A glycine in the middle of a helix, with no side chain to cover its backbone, is the most distinctive residue of this binding site. Around it lie methionines, alanines and a rim of charged residues. The target is a periplasmic heavy metal sensor from an unclassified Nitrospirota bacterium, or possibly one domain of it.

Target sequence: MKRWAISMLVLGTLGTPGPTSAEKPCDDYPESKRKRCETVWKRINADAASEMAQFGRTQLKRRQEGTISQEQHLRENMAFIKHSAEKRLELLSEQMGKK

The starting design is a helical minibinder of 94 residues: SDAEKAKEIHRLFGFIADQFEDAVEHGGSKDKLEIFIFYLAVLIEAAEIFVKSPELKEFLKRKANEYIDDMIEALEKRDGDYSELKELLRALKV

Modelled complex:
């Protein structure tokens, strides 16, 4: 709830990239399906949280041990976050209508 | 482009903050919550390193601080001692 209000307060200097993907994918659905979409989306995010935490813990250990550079660490973590968001959007689409 | 990178980082800030707030609401362990703070730290560093425009860097810093305040507020609504996590979040503010 709070994130939606804050995300909608976008400064005009960057244009309007829109709210976060975690809160917005259900806006693409008709109101009749929106409650179901929100329920499925929360479940998908809850299921993914442990995987994200495990990956982040591994990456923190690698940075602390010096086995990857700072730049590689940043790029890998950003790629993972982006991949997780994209995978969850695919799961939402699949669960909402295709099956 | 620099604007596309800033938009992506801004979107990812929101994504991480939402995951943190969900985890707080569902009783996530302090270890899990700390990892989401770590992800936010990664995105703040990425904004500094990968975005060239000073104006876009300032925009991203302001947004990061707003999300940090929201994350601190989420912790304050829950029973429990989150002082260490709140100190980590405060240390990230720019």
């Amino acid at each position: 709830m709070k994130r939606w209000a804050i995300s909608m307060l976008v400064l005009g200097t960057l244009g309007t990239p829109g709210p976060t993907s975690a809160e917005k994918p259900c806006d693409d659905y008709p109101e009749s399906k929106r409650k179901r979409c929100e329920t499925v989306w929360k479940r998908i995010n809850a299921d993914a949280a442990s995987e994200m935490a495990q990956f982040g813990r591994t990456q923190l250990k690698r940075r602390q041990e010096g086995t990857i550079s700072q730049e590689q660490h940043l790029r890998e973590n950003m790629a993972f976050i982006k991949h997780s968001a994209e995978k969850r959007l695919e799961l939402l689409s699949e669960q909402m209508g295709k099956k | 482009s620099d604007a596309e990178k800033a938009k992506e980082i801004h979107r990812l800030f929101g994504f991480i903050a939402d995951q943190f707030e969900d985890a707080v609401e569902h009783g996530g362990s302090k270890d899990k919550l700390e990892i989401f703070i770590f992800y936010l730290a990664v995105l703040i560093e990425a904004a500094e390193i990968f975005v060239k425009s000073p104006e876009l860097k300032e925009f991203l810093k302001r947004k990061a601080n707003e999300y940090i305040d929201d994350m601190i507020e989420a912790l304050e609504k829950r029973d429990g001692d989150y002082s260490e996590l709140k100190e980590l979040l405060r240390a990230l503010k720019v």

Nothing here has been tested at the bench, so every structure and every effect on binding is a computed prediction. Each round alters the current lead, the best design up to that point, and is judged against it.

## Round 1: Phe15Tyr

What does adding a hydroxyl to this ring on binder helix 1 do? Predicted affinity increases sharply, and Phe15Tyr is carried forward. The phenylalanine touches target Ala22, Met52, Ile81, Ala85 and Arg88, while the tyrosine keeps only the alanines. The binder shifts and its Leu12 meets target Met78, so the gain may come from the overall fit.

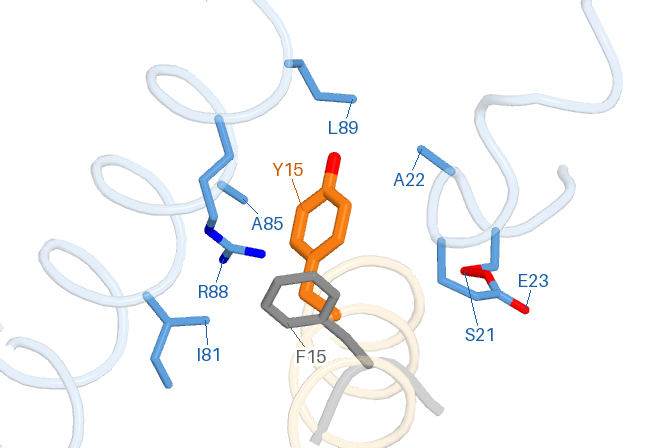
Phe15Tyr, with the old side chain gray, the new one orange and target residues, including Ala22 and Ala85, blue. Throughout, dashed lines are the polar contacts of just the one model drawn; the text goes by what most predictions agree on, which may be fewer bonds.

## Round 2: Tyr39Ser

Can serine stand in for tyrosine on binder helix 2? The variant is predicted to bind far worse. Tyr39 hydrogen-bonds to the backbone of target Met52 and Gly56 and rests against Ile81. Serine is probably too short to do either, though the variant cannot be placed reliably.

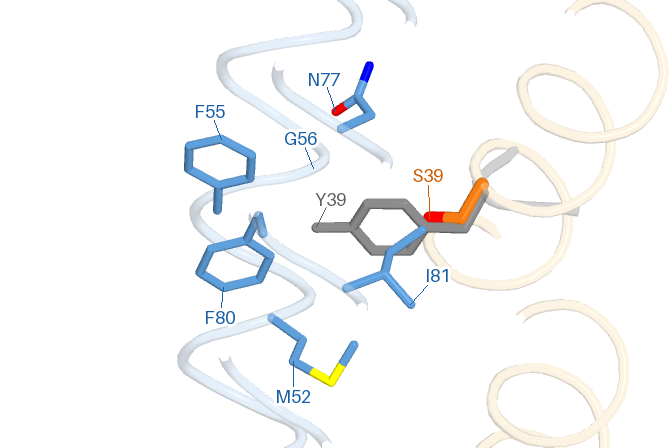
Tyr39Ser, laid onto the earlier pose near target Met52, Gly56 and Ile81.

## Round 3: Gln19Val

How does valine compare with glutamine on binder helix 1? It is predicted to improve binding and joins the current lead. The substitution gives up a hydrogen bond to target Arg88, keeps contact with Asn45 and Met52, and adds Ala49. A compact nonpolar group plausibly suits this alanine and methionine surface.

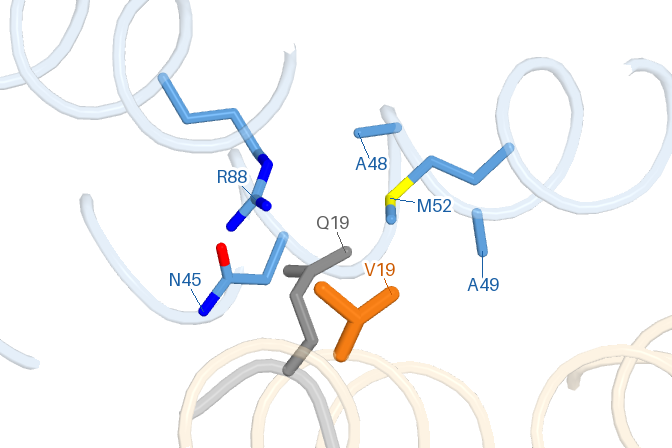
Gln19Val among target Asn45, Ala49, Met52 and Arg88.

## Round 4: Arg78Ser

Does removing a charge from a binder loop matter? Predicted affinity stays about level. The pose moves, but neither arginine nor serine makes lasting contact with the target.

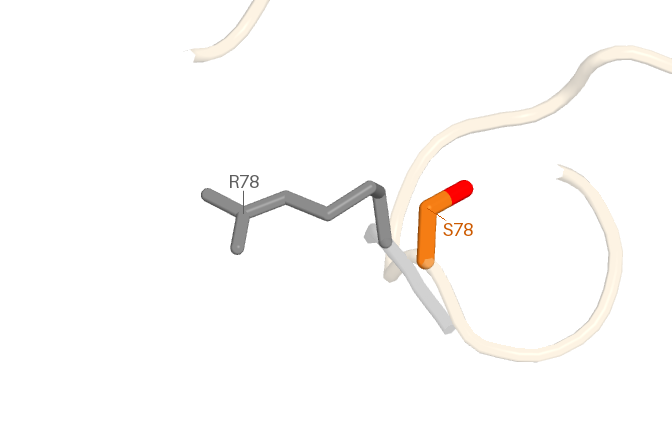
Arg78Ser, with no target residue near enough to draw.

## Round 5: Ala46Leu

What if an alanine on binder helix 2 grows into leucine? The calculation disfavors it. Alanine only grazes target Leu74 and Met78, whereas leucine presses against both. The binder moves, separating its Ile9 from target Met78 and its His26 from target Lys42 and Ala46, so the added bulk may cost more elsewhere than it gains locally.

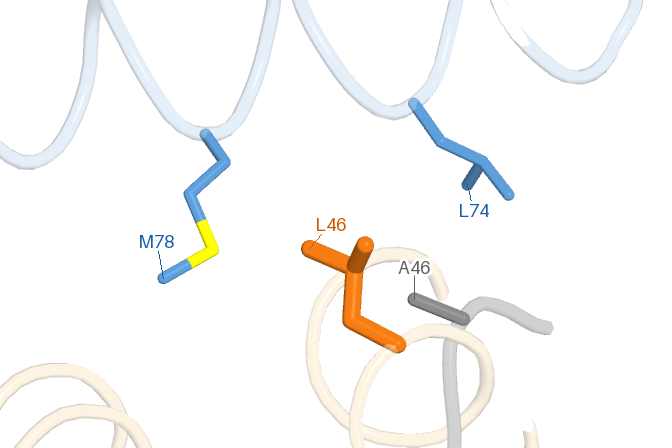
Ala46Leu beside target Leu74 and Met78.

## Round 6: Phe59Val

What happens when valine replaces a ring on binder helix 3? Predicted binding is essentially unchanged. Phe59 has no consistent partner in the current lead, and valine, in a shifted pose, merely brushes target Ile6 and Leu9.

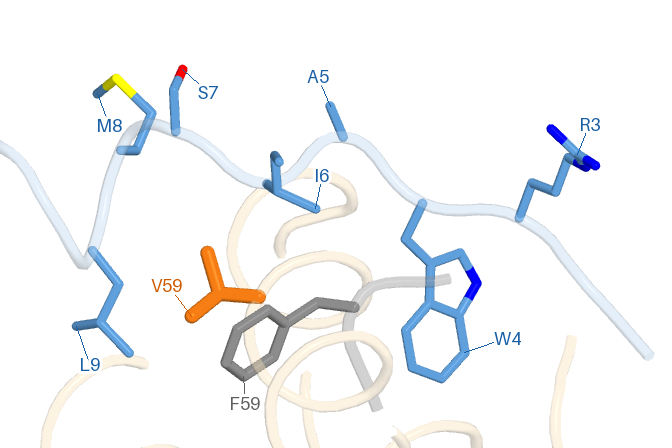
Phe59Val near target Ile6 and Leu9.

## Round 7: Glu25Leu

How does leucine fare in place of this glutamate on binder helix 1? Predicted affinity decreases. Glu25 forms a salt bridge with target Lys42, while leucine finds no stable partner, and neighboring binder His26 also loses Lys42. The missing charge pair is the likely cause.

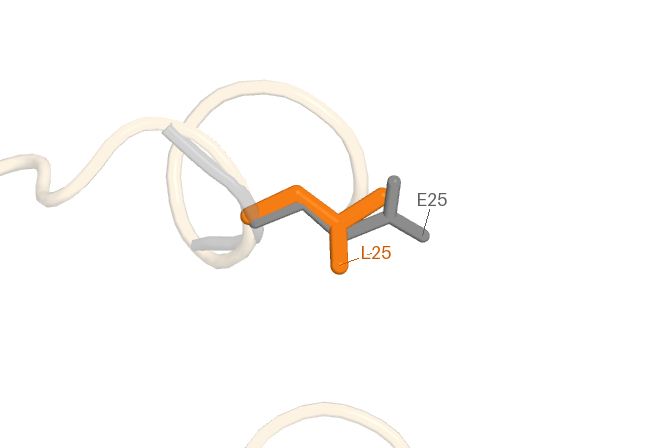
Glu25Leu, with the old binder laid onto the new pose and no target residue in drawing range.

## Round 8: Arg62Trp

Does a large aromatic group here on binder helix 3 change anything? The variant is predicted to bind about as well as the current lead. Although the pose shifts, tryptophan engages the target no more steadily than arginine does.

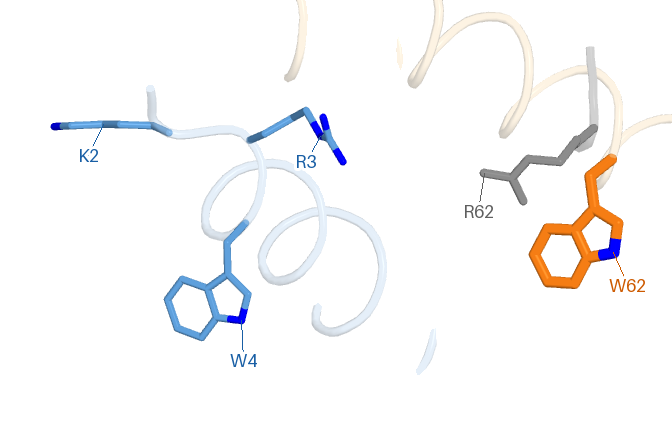
Arg62Trp with target Lys2, Arg3 and Trp4.

## Round 9: Glu45Ile

What follows when a glutamate on binder helix 2 becomes isoleucine? The substitution is predicted to impair binding severely. Glu45 makes a salt bridge with target Arg63, hydrogen-bonds to Gln70 and touches Leu74. Isoleucine keeps only Leu74 and the binder shifts, suggesting that the polar links help hold it in position.

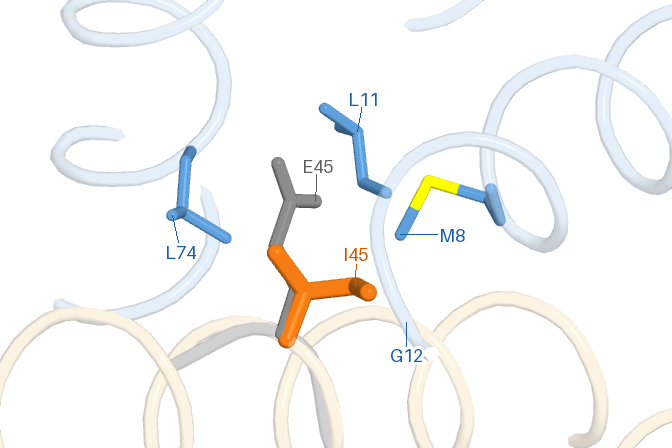
Glu45Ile near target Met8, Leu11 and Leu74, with the old binder laid onto the new pose.

## Round 10: Glu8Asp and Arg62Asp

What do aspartates on binder helices 1 and 3 do together? They leave predicted affinity about where it is. In the altered pose, position 8 loses its faint contact with target Met78 and Lys82, while the previously unengaged position 62 just skims target Arg3.

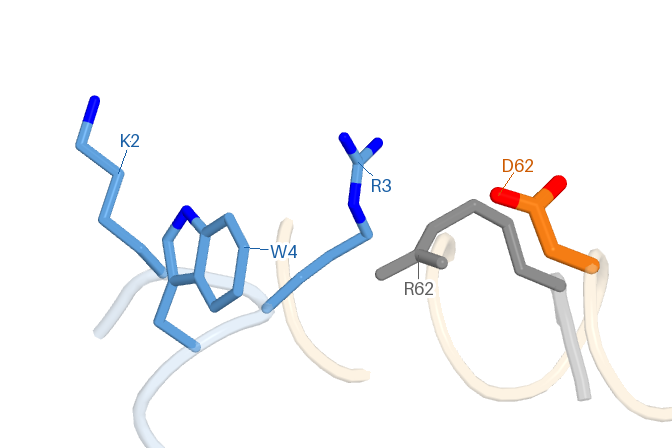
Arg62Asp with target Lys2, Arg3 and Trp4.

## Round 11: Ile35Leu

Does moving a side-chain branch on binder helix 2 register? It is predicted to diminish binding. Isoleucine lies across target Ala53, Gly56 and Arg57, but leucine misses the glycine. The pose also shifts, breaking the salt bridge between binder Glu45 and target Arg63. Shape seems to matter even at equal size.

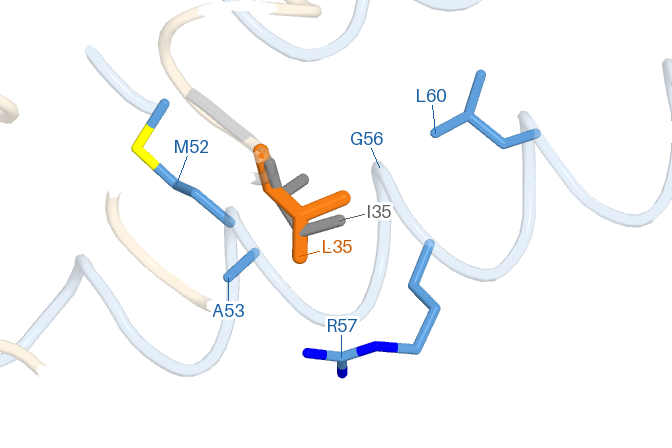
Ile35Leu beside target Ala53, Gly56 and Arg57.

## Round 12: Lys63Arg

What about trading one positive residue for another on binder helix 3? The calculation has no clear preference. Lysine makes no regular contact, and arginine only just reaches target Leu11.

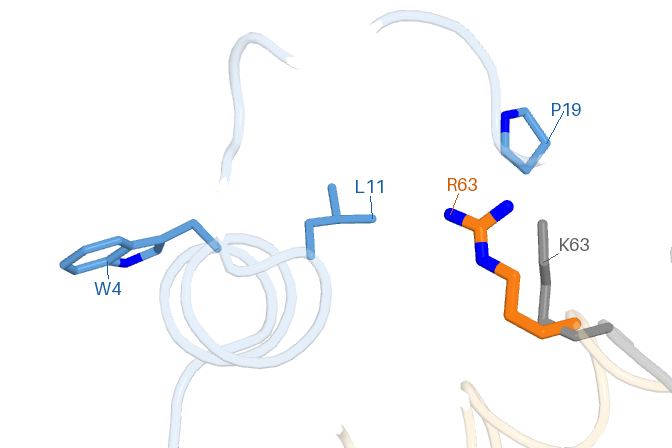
Lys63Arg with target Trp4, Leu11 and Pro19.

## Round 13: Val19Ser and Arg62Ile

How do serine on binder helix 1 and isoleucine on helix 3 fare as a pair? Predicted affinity decreases steeply. Serine loses valine's packing against target Asn45, Ala49 and Met52 and only grazes Arg88, while binder Asp22 loses its salt bridge to target Lys42. Position 62 stays unengaged, making Val19Ser the likelier cause, although it is not tested alone.

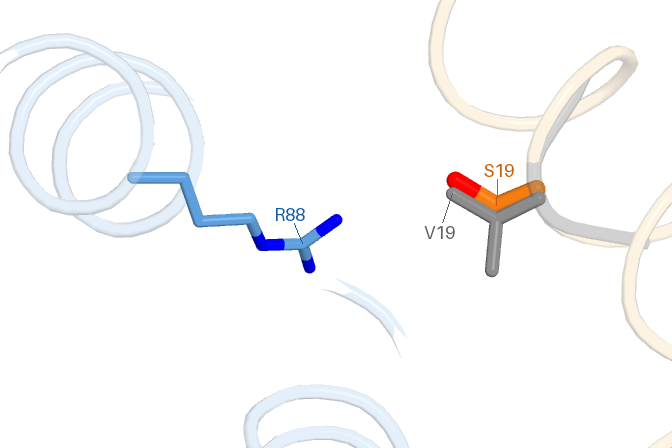
Val19Ser near target Arg88, with the old binder laid onto the new pose.

## Round 14: Ile35Asp

What does a negative charge do at binder position 35? The variant is predicted to bind worse. Aspartate keeps target Ala53 and Arg57, even forming a salt bridge with the arginine, but like leucine it loses Gly56. The charge pair apparently cannot make up for the poorer fit.

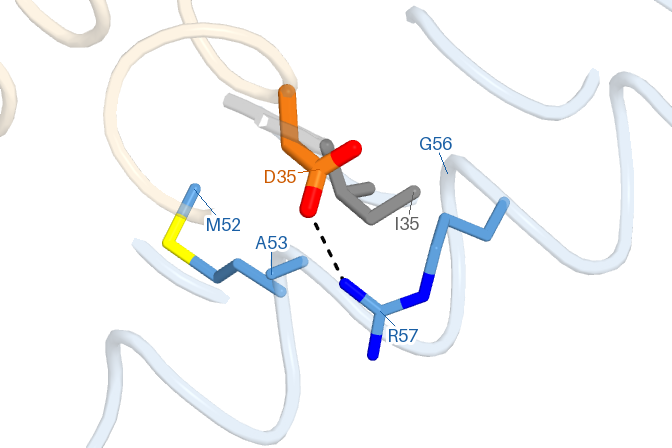
Ile35Asp beside target Ala53, Gly56 and Arg57.

## Round 15: Phe59Ile

How does isoleucine do at binder position 59? Predicted affinity holds roughly steady. Where phenylalanine has no settled partner, isoleucine lightly touches target Leu11. Binder Arg11 and Tyr15 reach target Ala22 as the pose shifts, without evident benefit.

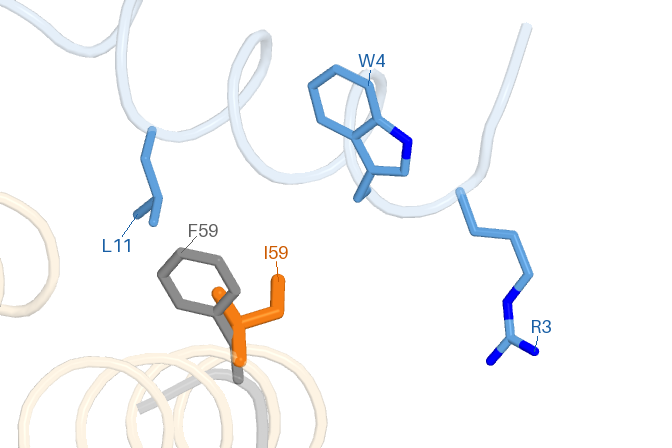
Phe59Ile with target Arg3, Trp4 and Leu11.

## Round 16: Glu45Ser

Does a small polar residue suit binder position 45? Serine is disfavored by the calculation, though less heavily than isoleucine. It too retains target Leu74 while losing the glutamate's links to Arg63 and Gln70. Polarity alone seems insufficient without glutamate's reach and charge.

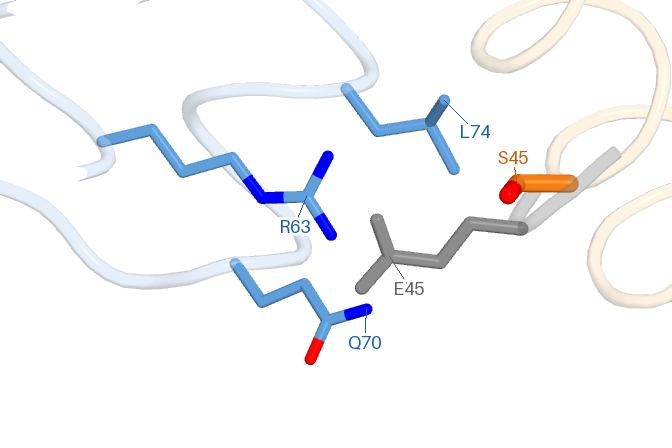
Glu45Ser with target Arg63, Gln70 and Leu74.

## Round 17: Phe13Met and Asp22Ala

What comes of changing two residues on binder helix 1 at once? The pair is predicted to boost binding, and both enter the current lead. Position 13 has no lasting target contact either way. At position 22, alanine gives up a salt bridge to target Lys42 and a hydrogen bond to Asn45, but still touches both and adds Ala46.

The pose shifts, and binder Asp18 gains a hydrogen bond to target Trp41. The helix may sit more snugly, but neither substitution can be credited alone.

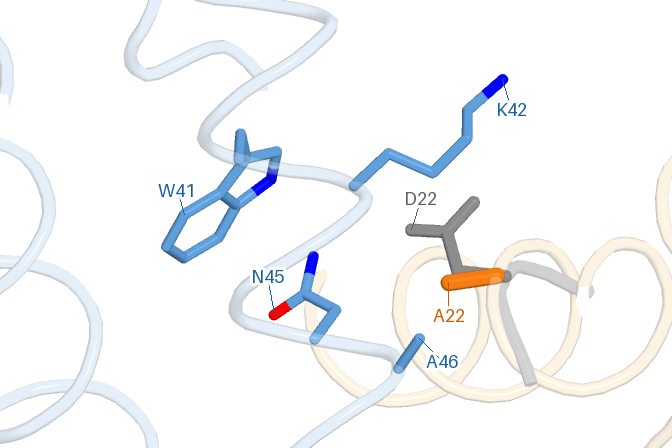
Asp22Ala among target Trp41, Lys42, Asn45 and Ala46.

## Round 18: Phe59Tyr

What does a hydroxyl do to the ring at binder position 59? Computed binding hardly changes. In the current lead, phenylalanine now rests on target Leu14, while tyrosine lies against Gly18 and Pro19, apparently an even trade.

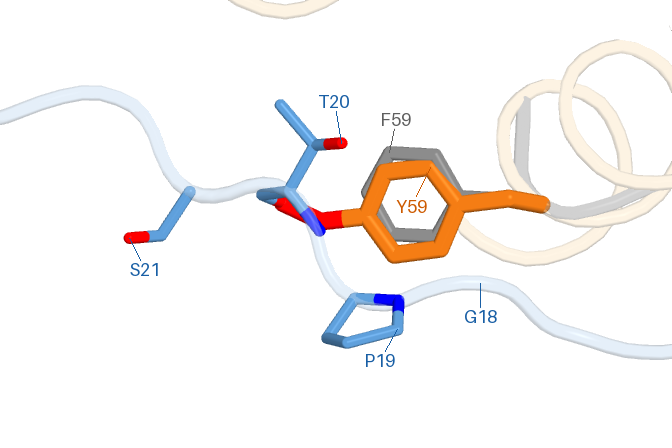
Phe59Tyr near target Gly18 and Pro19, with the old binder laid onto the new pose.

## Round 19: Ile35Trp

How does tryptophan fare at binder position 35? It is predicted to bind about as well as isoleucine. It keeps target Ala53, Gly56 and Arg57 and adds Leu60, but the pose shifts and other contacts lapse, including binder Tyr39's packing against target Gly56. Gains and losses may cancel.

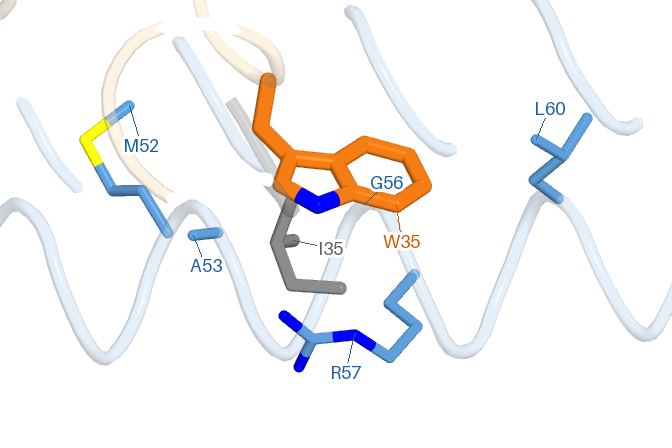
Ile35Trp beside target Ala53, Gly56, Arg57 and Leu60.

## The resulting design

The best design overall is the one from round 17: SDAEKAKEIHRLMGYIADVFEAAVEHGGSKDKLEIFIFYLAVLIEAAEIFVKSPELKEFLKRKANEYIDDMIEALEKRDGDYSELKELLRALKV

It carries Phe13Met, Phe15Tyr, Gln19Val and Asp22Ala. It is predicted to bind far better than the starting design, and its interface is modelled with confidence.

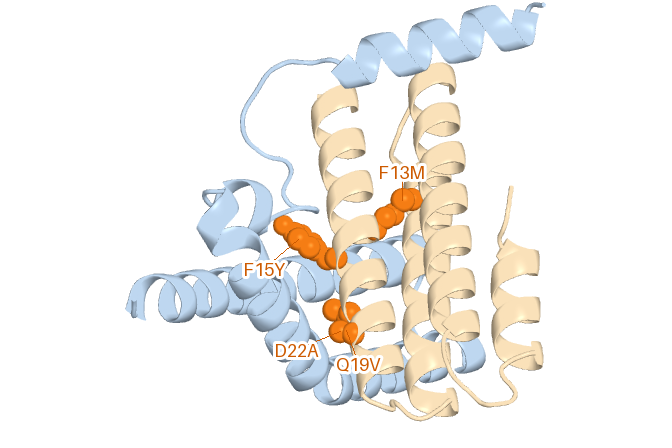
The final complex, with the target pale blue, the binder pale orange and side chains that differ from the start as orange spheres.

## What this target wants

The predictions favor an interface carried by binder helices 1 and 2. On helix 1, they prefer tyrosine to phenylalanine at position 15, a compact nonpolar valine at 19, and glutamate at 25 facing target Lys42. Binder Met13 and Ala22 are favored as a pair.

On helix 2, they favor Tyr39, which reaches the target backbone at Met52 and Gly56, and Glu45, which links to target Arg63 and Gln70. Binder position 35 does best with a hydrophobic side chain that covers the target's glycine, as isoleucine and tryptophan both do.

Substitutions tried on helix 3 and at loop position 78 offer no predicted gain. The calculations argue against shrinking binder Tyr39 to serine, removing the charge of Glu25 or Glu45, enlarging Ala46 to leucine, placing leucine or aspartate at 35 and, probably, putting a polar residue at 19.